A Helical Minibinder for a BspA-like Surface Antigen

A proline, the first of a consecutive pair, lay amid a run of nonpolar residues near the amino terminus of the BspA-like surface antigen from Brachyspira. This region of short strands and loops was the target of a 76-residue minibinder. Every structure and effect described here was computed by a predictive model, and none was measured.

The target sequence, possibly a single domain of the protein, was: MEGISALTTVLLPPIQQITAGFFKDCTSLVNVKIPSSIIKINDNSFENCTSLKNIEYLGTSPNALTASPFTSVSPTDLYLPNAASNPNDNRWDNFLGVSWTSIHYGNSITY

The starting binder was: SRRRRLLRRVDEFLAYADREAEELDGSPSTERLIIKLYDNFVEEVEEEDRELARELRGGKEDLRRRIRAIRRRAAQ

Backbone model:
């Protein structure tokens, strides 16, 4: 999407899915904030988002969204403002198919 | 009801659009993003209520005009 390729941060509205190729070639995109209403992310939605780093998810359960949309990109930081760390529960560790470098429980992305 | 739930989602989308456009001064890239998200949202509505989806498609130009008005005000 040429017209949105300059965006660095996207806050998604309360939609239920991110459609195929929606952010394809958004090479400046660094931050994406995903509302709890999202139940599906198409695998190629973030194709070639080469700067993508931070994902914020407003949901409270990693089972509410079981997509693996980042097969061609490698975000590193997961922000979970509405979830707390639980040493007996590692379900967030591979959320969205990513081995997160850092998970920021109880925190939003800071700019 | 289904229609009432969908209308609440419409209101939430439009509130989102106003906030994002105001935050980003209605920039052309913000306008394109919001319109693309609107098309995506209308397709979700169409799966449940074709008449409402048709009305929403008819409202796309009004949404575009709202964002452009924000841009004009930000430029003053």
């Amino acid at each position: 999407m040429e017209g949105i390729s300059a965006l660095t941060t996207v806050l998604l509205p309360p939609i239920q899915q991110i459609t195929a190729g929606f952010f394809k070639d958004c090479t400046s995109l660094v931050n994406v904030k995903i509302p709890s209403s999202i139940i599906k992310i198409n695998d190629n939605s973030f194709e070639n988002c080469t700067s993508l780093k931070n994902i914020e998810y407003l949901g409270t359960s990693p089972n509410a969204l079981t997509a693996s949309p980042f097969t061609s990109v490698s975000p590193t930081d997961l922000y979970l403002p509405n979830a707390a760390s639980n040493p007996n529960d590692n379900r967030w560790d591979n959320f969205l198919g990513v081995s997160w470098t850092s998970i920021h429980y109880g925190n939003s992305i800071t700019y | 009801s289904r229609r009432r739930r969908l209308l609440r989602r419409v209101d939430e989308f439009l509130a989102y659009a106003d906030r994002e456009a105001e935050e980003l001064d209605g920039s052309p890239s913000t306008e394109r993003l919001i319109i693309k998200l609107y098309d995506n949202f209308v397709e979700e509505v169409e799966e449940e209520d074709r008449e409402l989806a048709r009305e929403l498609r008819g409202g796309k130009e009004d949404l575009r005009r709202r964002i452009r008005a924000i841009r004009r005000r930000a430029a003053q």

Two binder helices met the site. From the first, Phe13 and Tyr16 rested on that proline, the target's Pro13, while Arg9 reached the target's Gln16. From the second, Leu33 and Leu37 lay against the target's Phe22, Phe41 met its Ile15, and Asn40 and Glu44 formed hydrogen bonds with the loop from Gln16 to Thr19. A script chose the mutations, making each candidate from the best design so far.

The first candidate carried R9E and S29T, and one would expect it to bind about as tightly as the starting design. Glutamate at binder position 9 gave up most of the arginine's contact with the target's Gln16, while threonine in the second helix lay against the target's Leu7 as serine had. Either both changes were tolerated or their effects cancelled, and neither was kept.

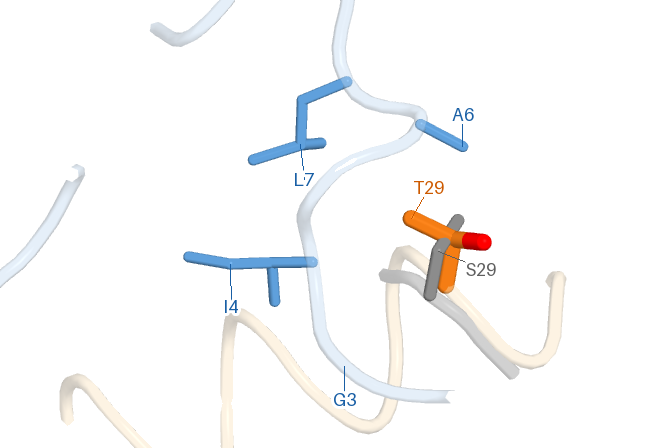
The binder's S29T near target Gly3, Ile4 and Leu7, with the old side chain in gray, the new one in orange and target residues in blue. Dashes in these pictures mark polar contacts in a single prediction; the description keeps to bonds found in a majority of the models.

Introducing E20W and F41M sharply decreased the predicted affinity. The binder's Glu20 had only grazed the target's Leu11, whereas its Phe41 had rested on Ile15. No reliable arrangement of the new complex emerged. A bulky tryptophan may have crowded the first helix, or a flexible methionine may have covered Ile15 less well than a ring.

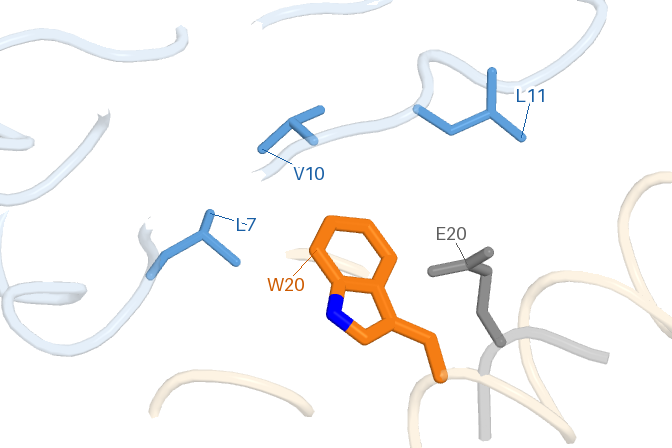
The binder's E20W beside target Leu7, Val10 and Leu11.

The candidate with Y16A and F41E was predicted to be far less able to bind, and could not be placed on the target with confidence. The binder's Tyr16 had lain across target Leu11, Leu12 and Pro13 and hydrogen-bonded to the Leu11 backbone. Alanine has neither the reach nor the hydroxyl for this, and glutamate at position 41 would bring a charge to the nonpolar Ile15. Either change could have accounted for the loss.

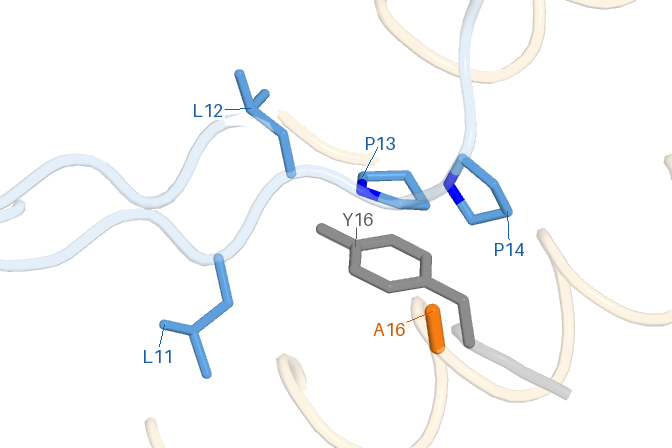
The binder's Y16A opposite target Leu11, Leu12, Pro13 and Pro14.

Against the starting design, still the best so far, R9K was predicted to bind worse. Lysine kept the charge but scarcely reached the target's Gln16, and the binder's Asn40 lost its hydrogen bond to target Thr19. Glutamate had also drawn away from Gln16 without a net penalty, albeit alongside S29T, so that contact alone did not explain the result.

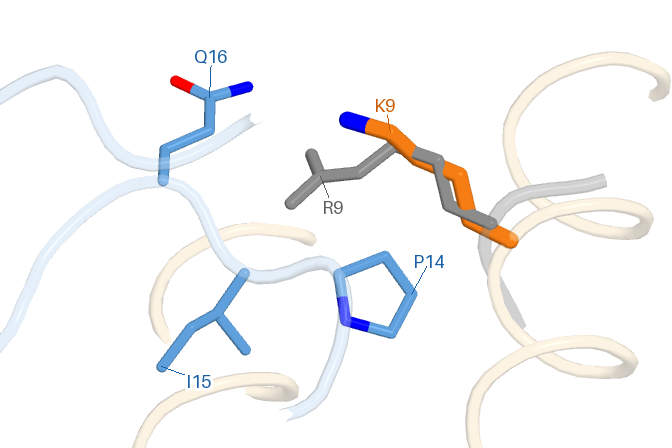
The binder's R9K near target Pro14, Ile15 and Gln16.

For this binder, S29A helped binding in the prediction. Alanine sat against the target's Leu7 just as serine had, so the contacts offered no clear cause. It does favor helices more than serine or threonine, and it lacks their hydroxyl, which may have suited a nonpolar neighbor. This candidate became the best design so far.

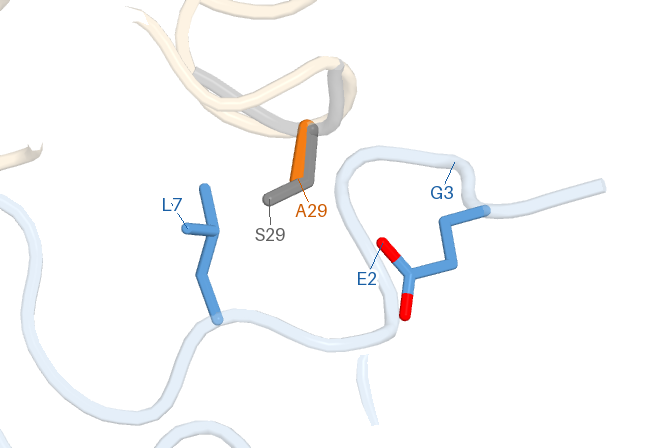
The binder's S29A near target Glu2, Gly3 and Leu7.

When Y16K and R32L were modeled, the complex was greatly destabilized and had no dependable geometry. The binder's Arg32 had been only skimming the target's first residues, while Tyr16 had been spread over Leu11 to Pro13. Trading that flat ring for a charged, flexible chain seemed the likelier cause, although the leucine could not be excluded.

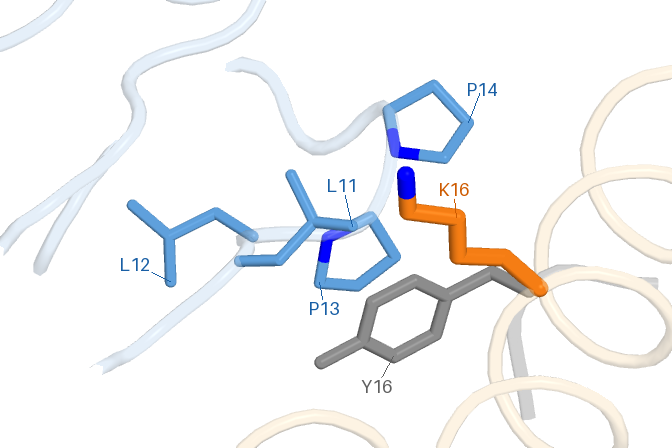
The binder's Y16K opposite target Leu11, Leu12 and Pro13.

One would expect the next candidate, F13A, to bind far more weakly than the best design so far. The binder's Phe13 had pressed against the target's Pro13, and with alanine the prediction no longer settled on a trustworthy complex. This loss belonged to a single mutation. Aromatic faces pair well with proline rings, and a methyl group presumably left that surface uncovered.

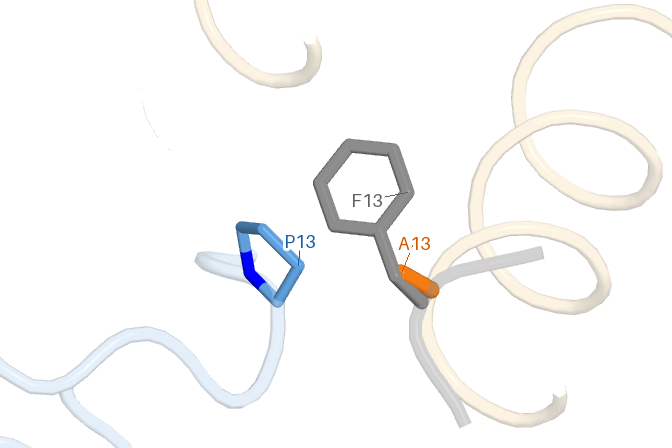
The binder's F13A facing target Pro13.

Introducing Y16E and L33I greatly lowered the computed affinity and left the binder's placement uncertain. Glutamate put a charge where tyrosine had covered the target's Leu11 to Pro13. In the second helix, Leu33 had fitted among target Leu7, Val10 and Phe22, and isoleucine, which branches nearer the backbone, may have fitted differently. Their shares of the loss were unknown.

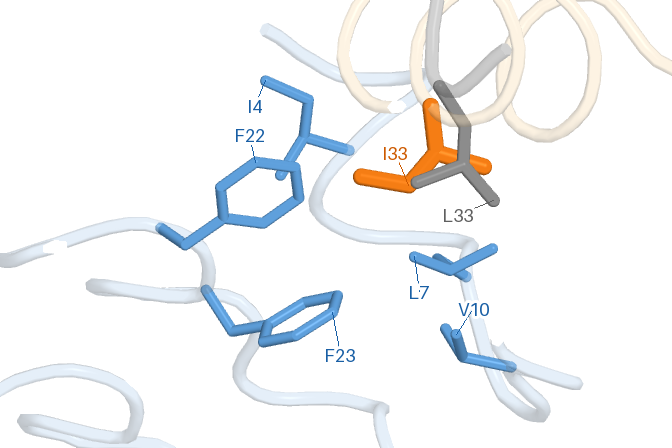
The binder's L33I among target Ile4, Leu7, Val10 and Phe22.

The candidate with L37F and N40L was predicted to be better able to bind. Leucine at position 37 had touched the target's Pro13 and Phe22, and phenylalanine added Val10, Leu12 and Phe23. At position 40, asparagine's hydrogen bond to the target's Gln17 backbone gave way to leucine's nonpolar contacts with Ile15, Thr19 and Phe22. The binder's Tyr16 also reached target Pro14, though other contacts lapsed, including a hydrogen bond from its Lys36 to the Phe22 backbone. Broader burial of nonpolar surface probably outweighed the lost bonds. Both mutations were carried forward, with the credit undivided.

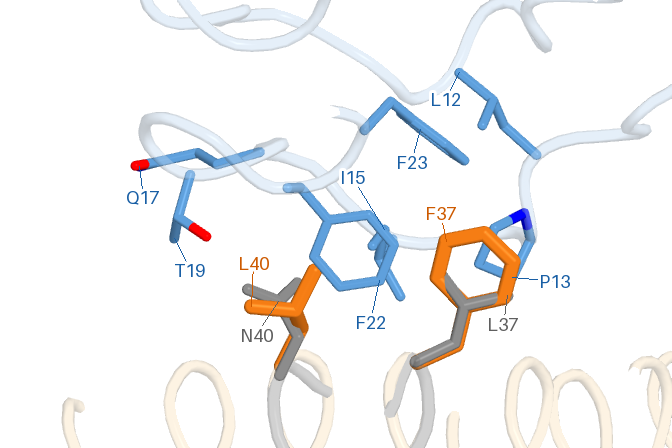
The binder's L37F and N40L against target Leu12, Pro13, Ile15, Thr19, Phe22 and Phe23.

Compared with this new best design, F37Y with E44D was predicted to bind far worse. Tyrosine lost the target's Val10 and Leu12, suggesting that its hydroxyl was poorly accommodated among them. Aspartate, one carbon shorter than glutamate, retained the target's Gln16 but lost both Ile15 and the hydrogen bond to the Gln17 backbone. A new bond from the binder's Glu47 to Gln17 did not compensate.

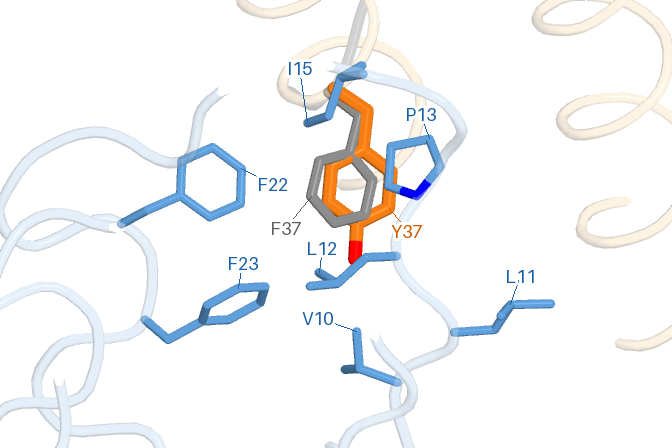
The binder's F37Y near target Val10, Leu12, Pro13, Phe22 and Phe23.

Together, Y16H and F41K severely hindered predicted binding. Histidine preserved the hydrogen bond to the target's Leu11 backbone, but the smaller ring no longer met Leu12. Lysine still lay on the target's Ile15 and gained a bond to the Pro14 backbone, while the neighboring binder Glu44 lost its hold on Ile15 and Gln17. The new side chains' hydrogen bonds apparently could not make up for replacing two large aromatic groups.

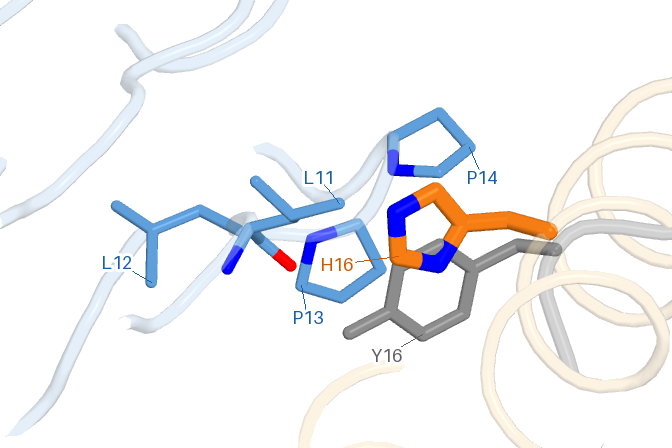
The binder's Y16H opposite target Leu11, Leu12, Pro13 and Pro14.

When L33F and K36R were modeled, the stability of the complex was essentially unaffected. Phenylalanine kept the target's Leu7 and exchanged Phe22 for Met1. Arginine, like lysine, lay along target Met1 and Phe22, but lost Ile4. This edge of the site seemed to accept larger side chains without rewarding them, and the pair was not retained.

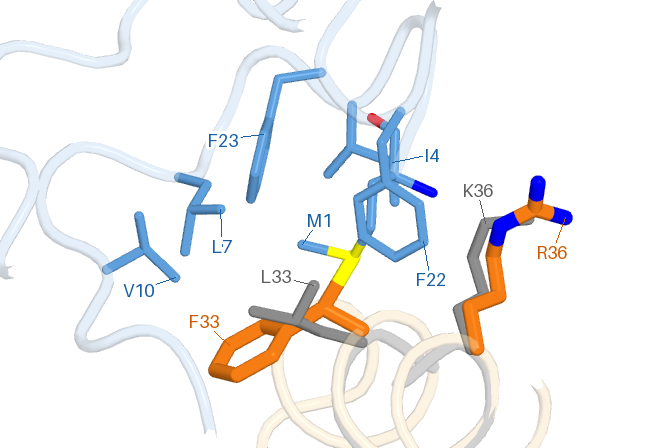
The binder's L33F and K36R near target Met1, Ile4, Leu7 and Phe22.

One would expect the candidate with R32Y and E44S to bind more weakly than the best design so far. Tyrosine traded the arginine's hydrogen bond to the target's Glu2 backbone for contact with Met1 and Ile4, and the binder's Leu33 slipped off target Leu7 and Phe22. Serine made no lasting contact, probably being too short to reach the target's Gln16 and Gln17. Both ends of the second helix's contact surface had thus been disturbed.

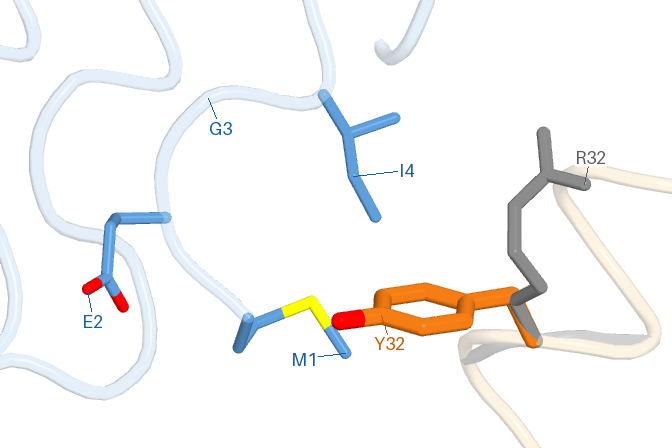
The binder's R32Y beside target Met1, Glu2, Gly3 and Ile4.

Introducing R9L and F37I caused a large drop in predicted affinity. The binder's Arg9 had by then been marginal, and leucine made no consistent contact. Isoleucine at position 37 held only the target's Pro13 and Phe22, much as the original leucine had, and the binder's Tyr16 and Leu33 lost target Leu12 and Phe22, respectively. The pattern pointed to the missing ring, without isolating it.

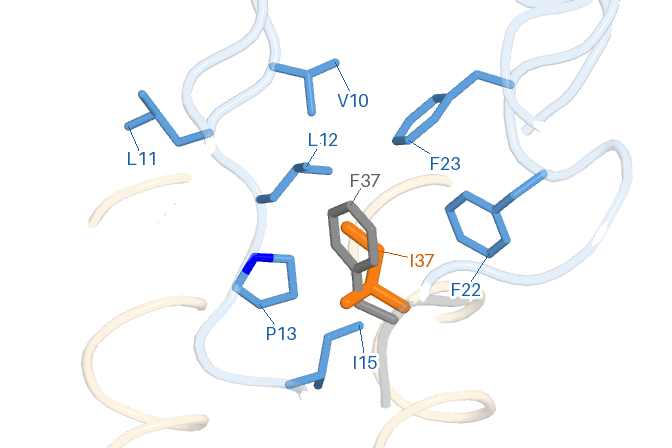
The binder's F37I near target Val10, Leu12, Pro13, Phe22 and Phe23.

The candidate with E12P and E23R was expected to be better able to bind. The binder's Glu23 had made no regular contact, whereas the longer arginine, a hydrogen-bond donor, reached the backbone of the target's Thr9. The binder's Leu33 also regained target Val10. Proline at position 12 merely brushed the target's Pro14, as glutamate had, and ordinarily strains a helix. Arginine therefore offered the readier explanation, but the two were tested only together, and both entered the best design so far.

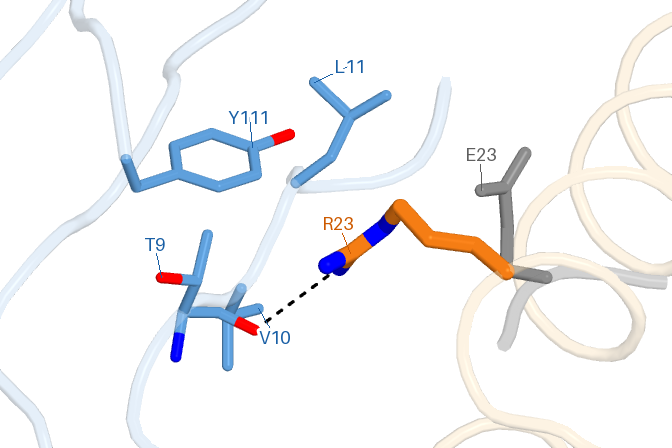
The binder's E23R near target Thr9, Val10 and Leu11.

Relative to that design, F13L with E44L was predicted to bind far worse. Leucine at position 13 hardly reached the target's Pro13 and Ile15, both of which phenylalanine had covered. Leucine at position 44 touched the target's Gln17 but could not reproduce glutamate's hydrogen bonds to the Gln16 and Gln17 backbone. The binder's Arg23 also lost its bond to target Thr9. Nonpolar character alone appeared to replace neither a ring nor a carboxylate.

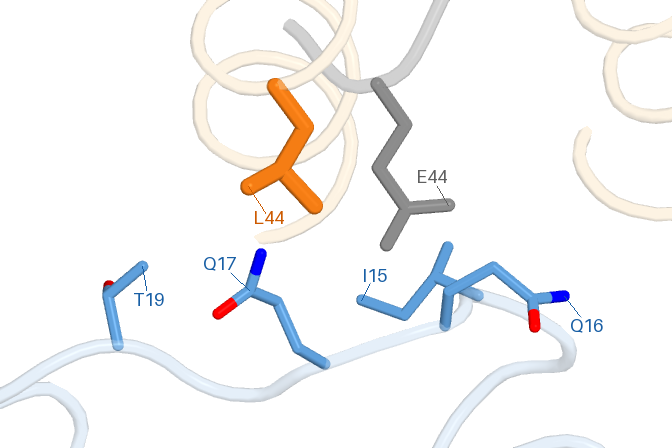
The binder's E44L beside target Ile15, Gln16, Gln17 and Thr19.

The best design overall combined S29A, L37F, N40L, E12P and E23R. Its modeled interface was confident, and it was predicted to bind far better than the starting design.

Its sequence was: SRRRRLLRRVDPFLAYADREAERLDGSPATERLIIKFYDLFVEEVEEEDRELARELRGGKEDLRRRIRAIRRRAAQ

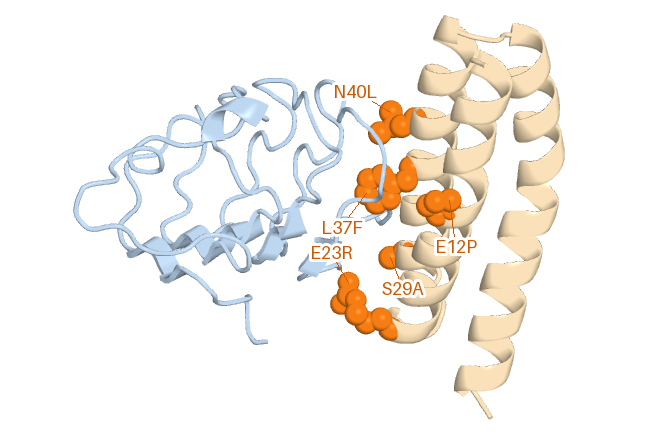
The final complex, with the target in pale blue, the binder in pale orange and the side chains that differ from the start as orange spheres.

The predictions favored a binder that covered the target's nonpolar surface around Pro13, Ile15 and Phe22 with well-fitted rings. The most direct evidence was for the binder's Phe13 over Pro13. Paired mutations also supported Tyr16 along target Leu11 to Pro14, Phe41 on Ile15, and Phe37 reaching Val10, Leu12 and Phe23, with Leu40 beside it. Around this core, the favored binder had alanine at position 29, retained Leu33, and used long polar side chains to reach target backbone: Glu44 at Gln16 and Gln17 and, more tentatively, Arg23 at Thr9. The changes to avoid, judged mostly from pairs, were smaller or charged replacements for the rings, a hydroxyl at position 37, and shorter or nonpolar side chains at position 44.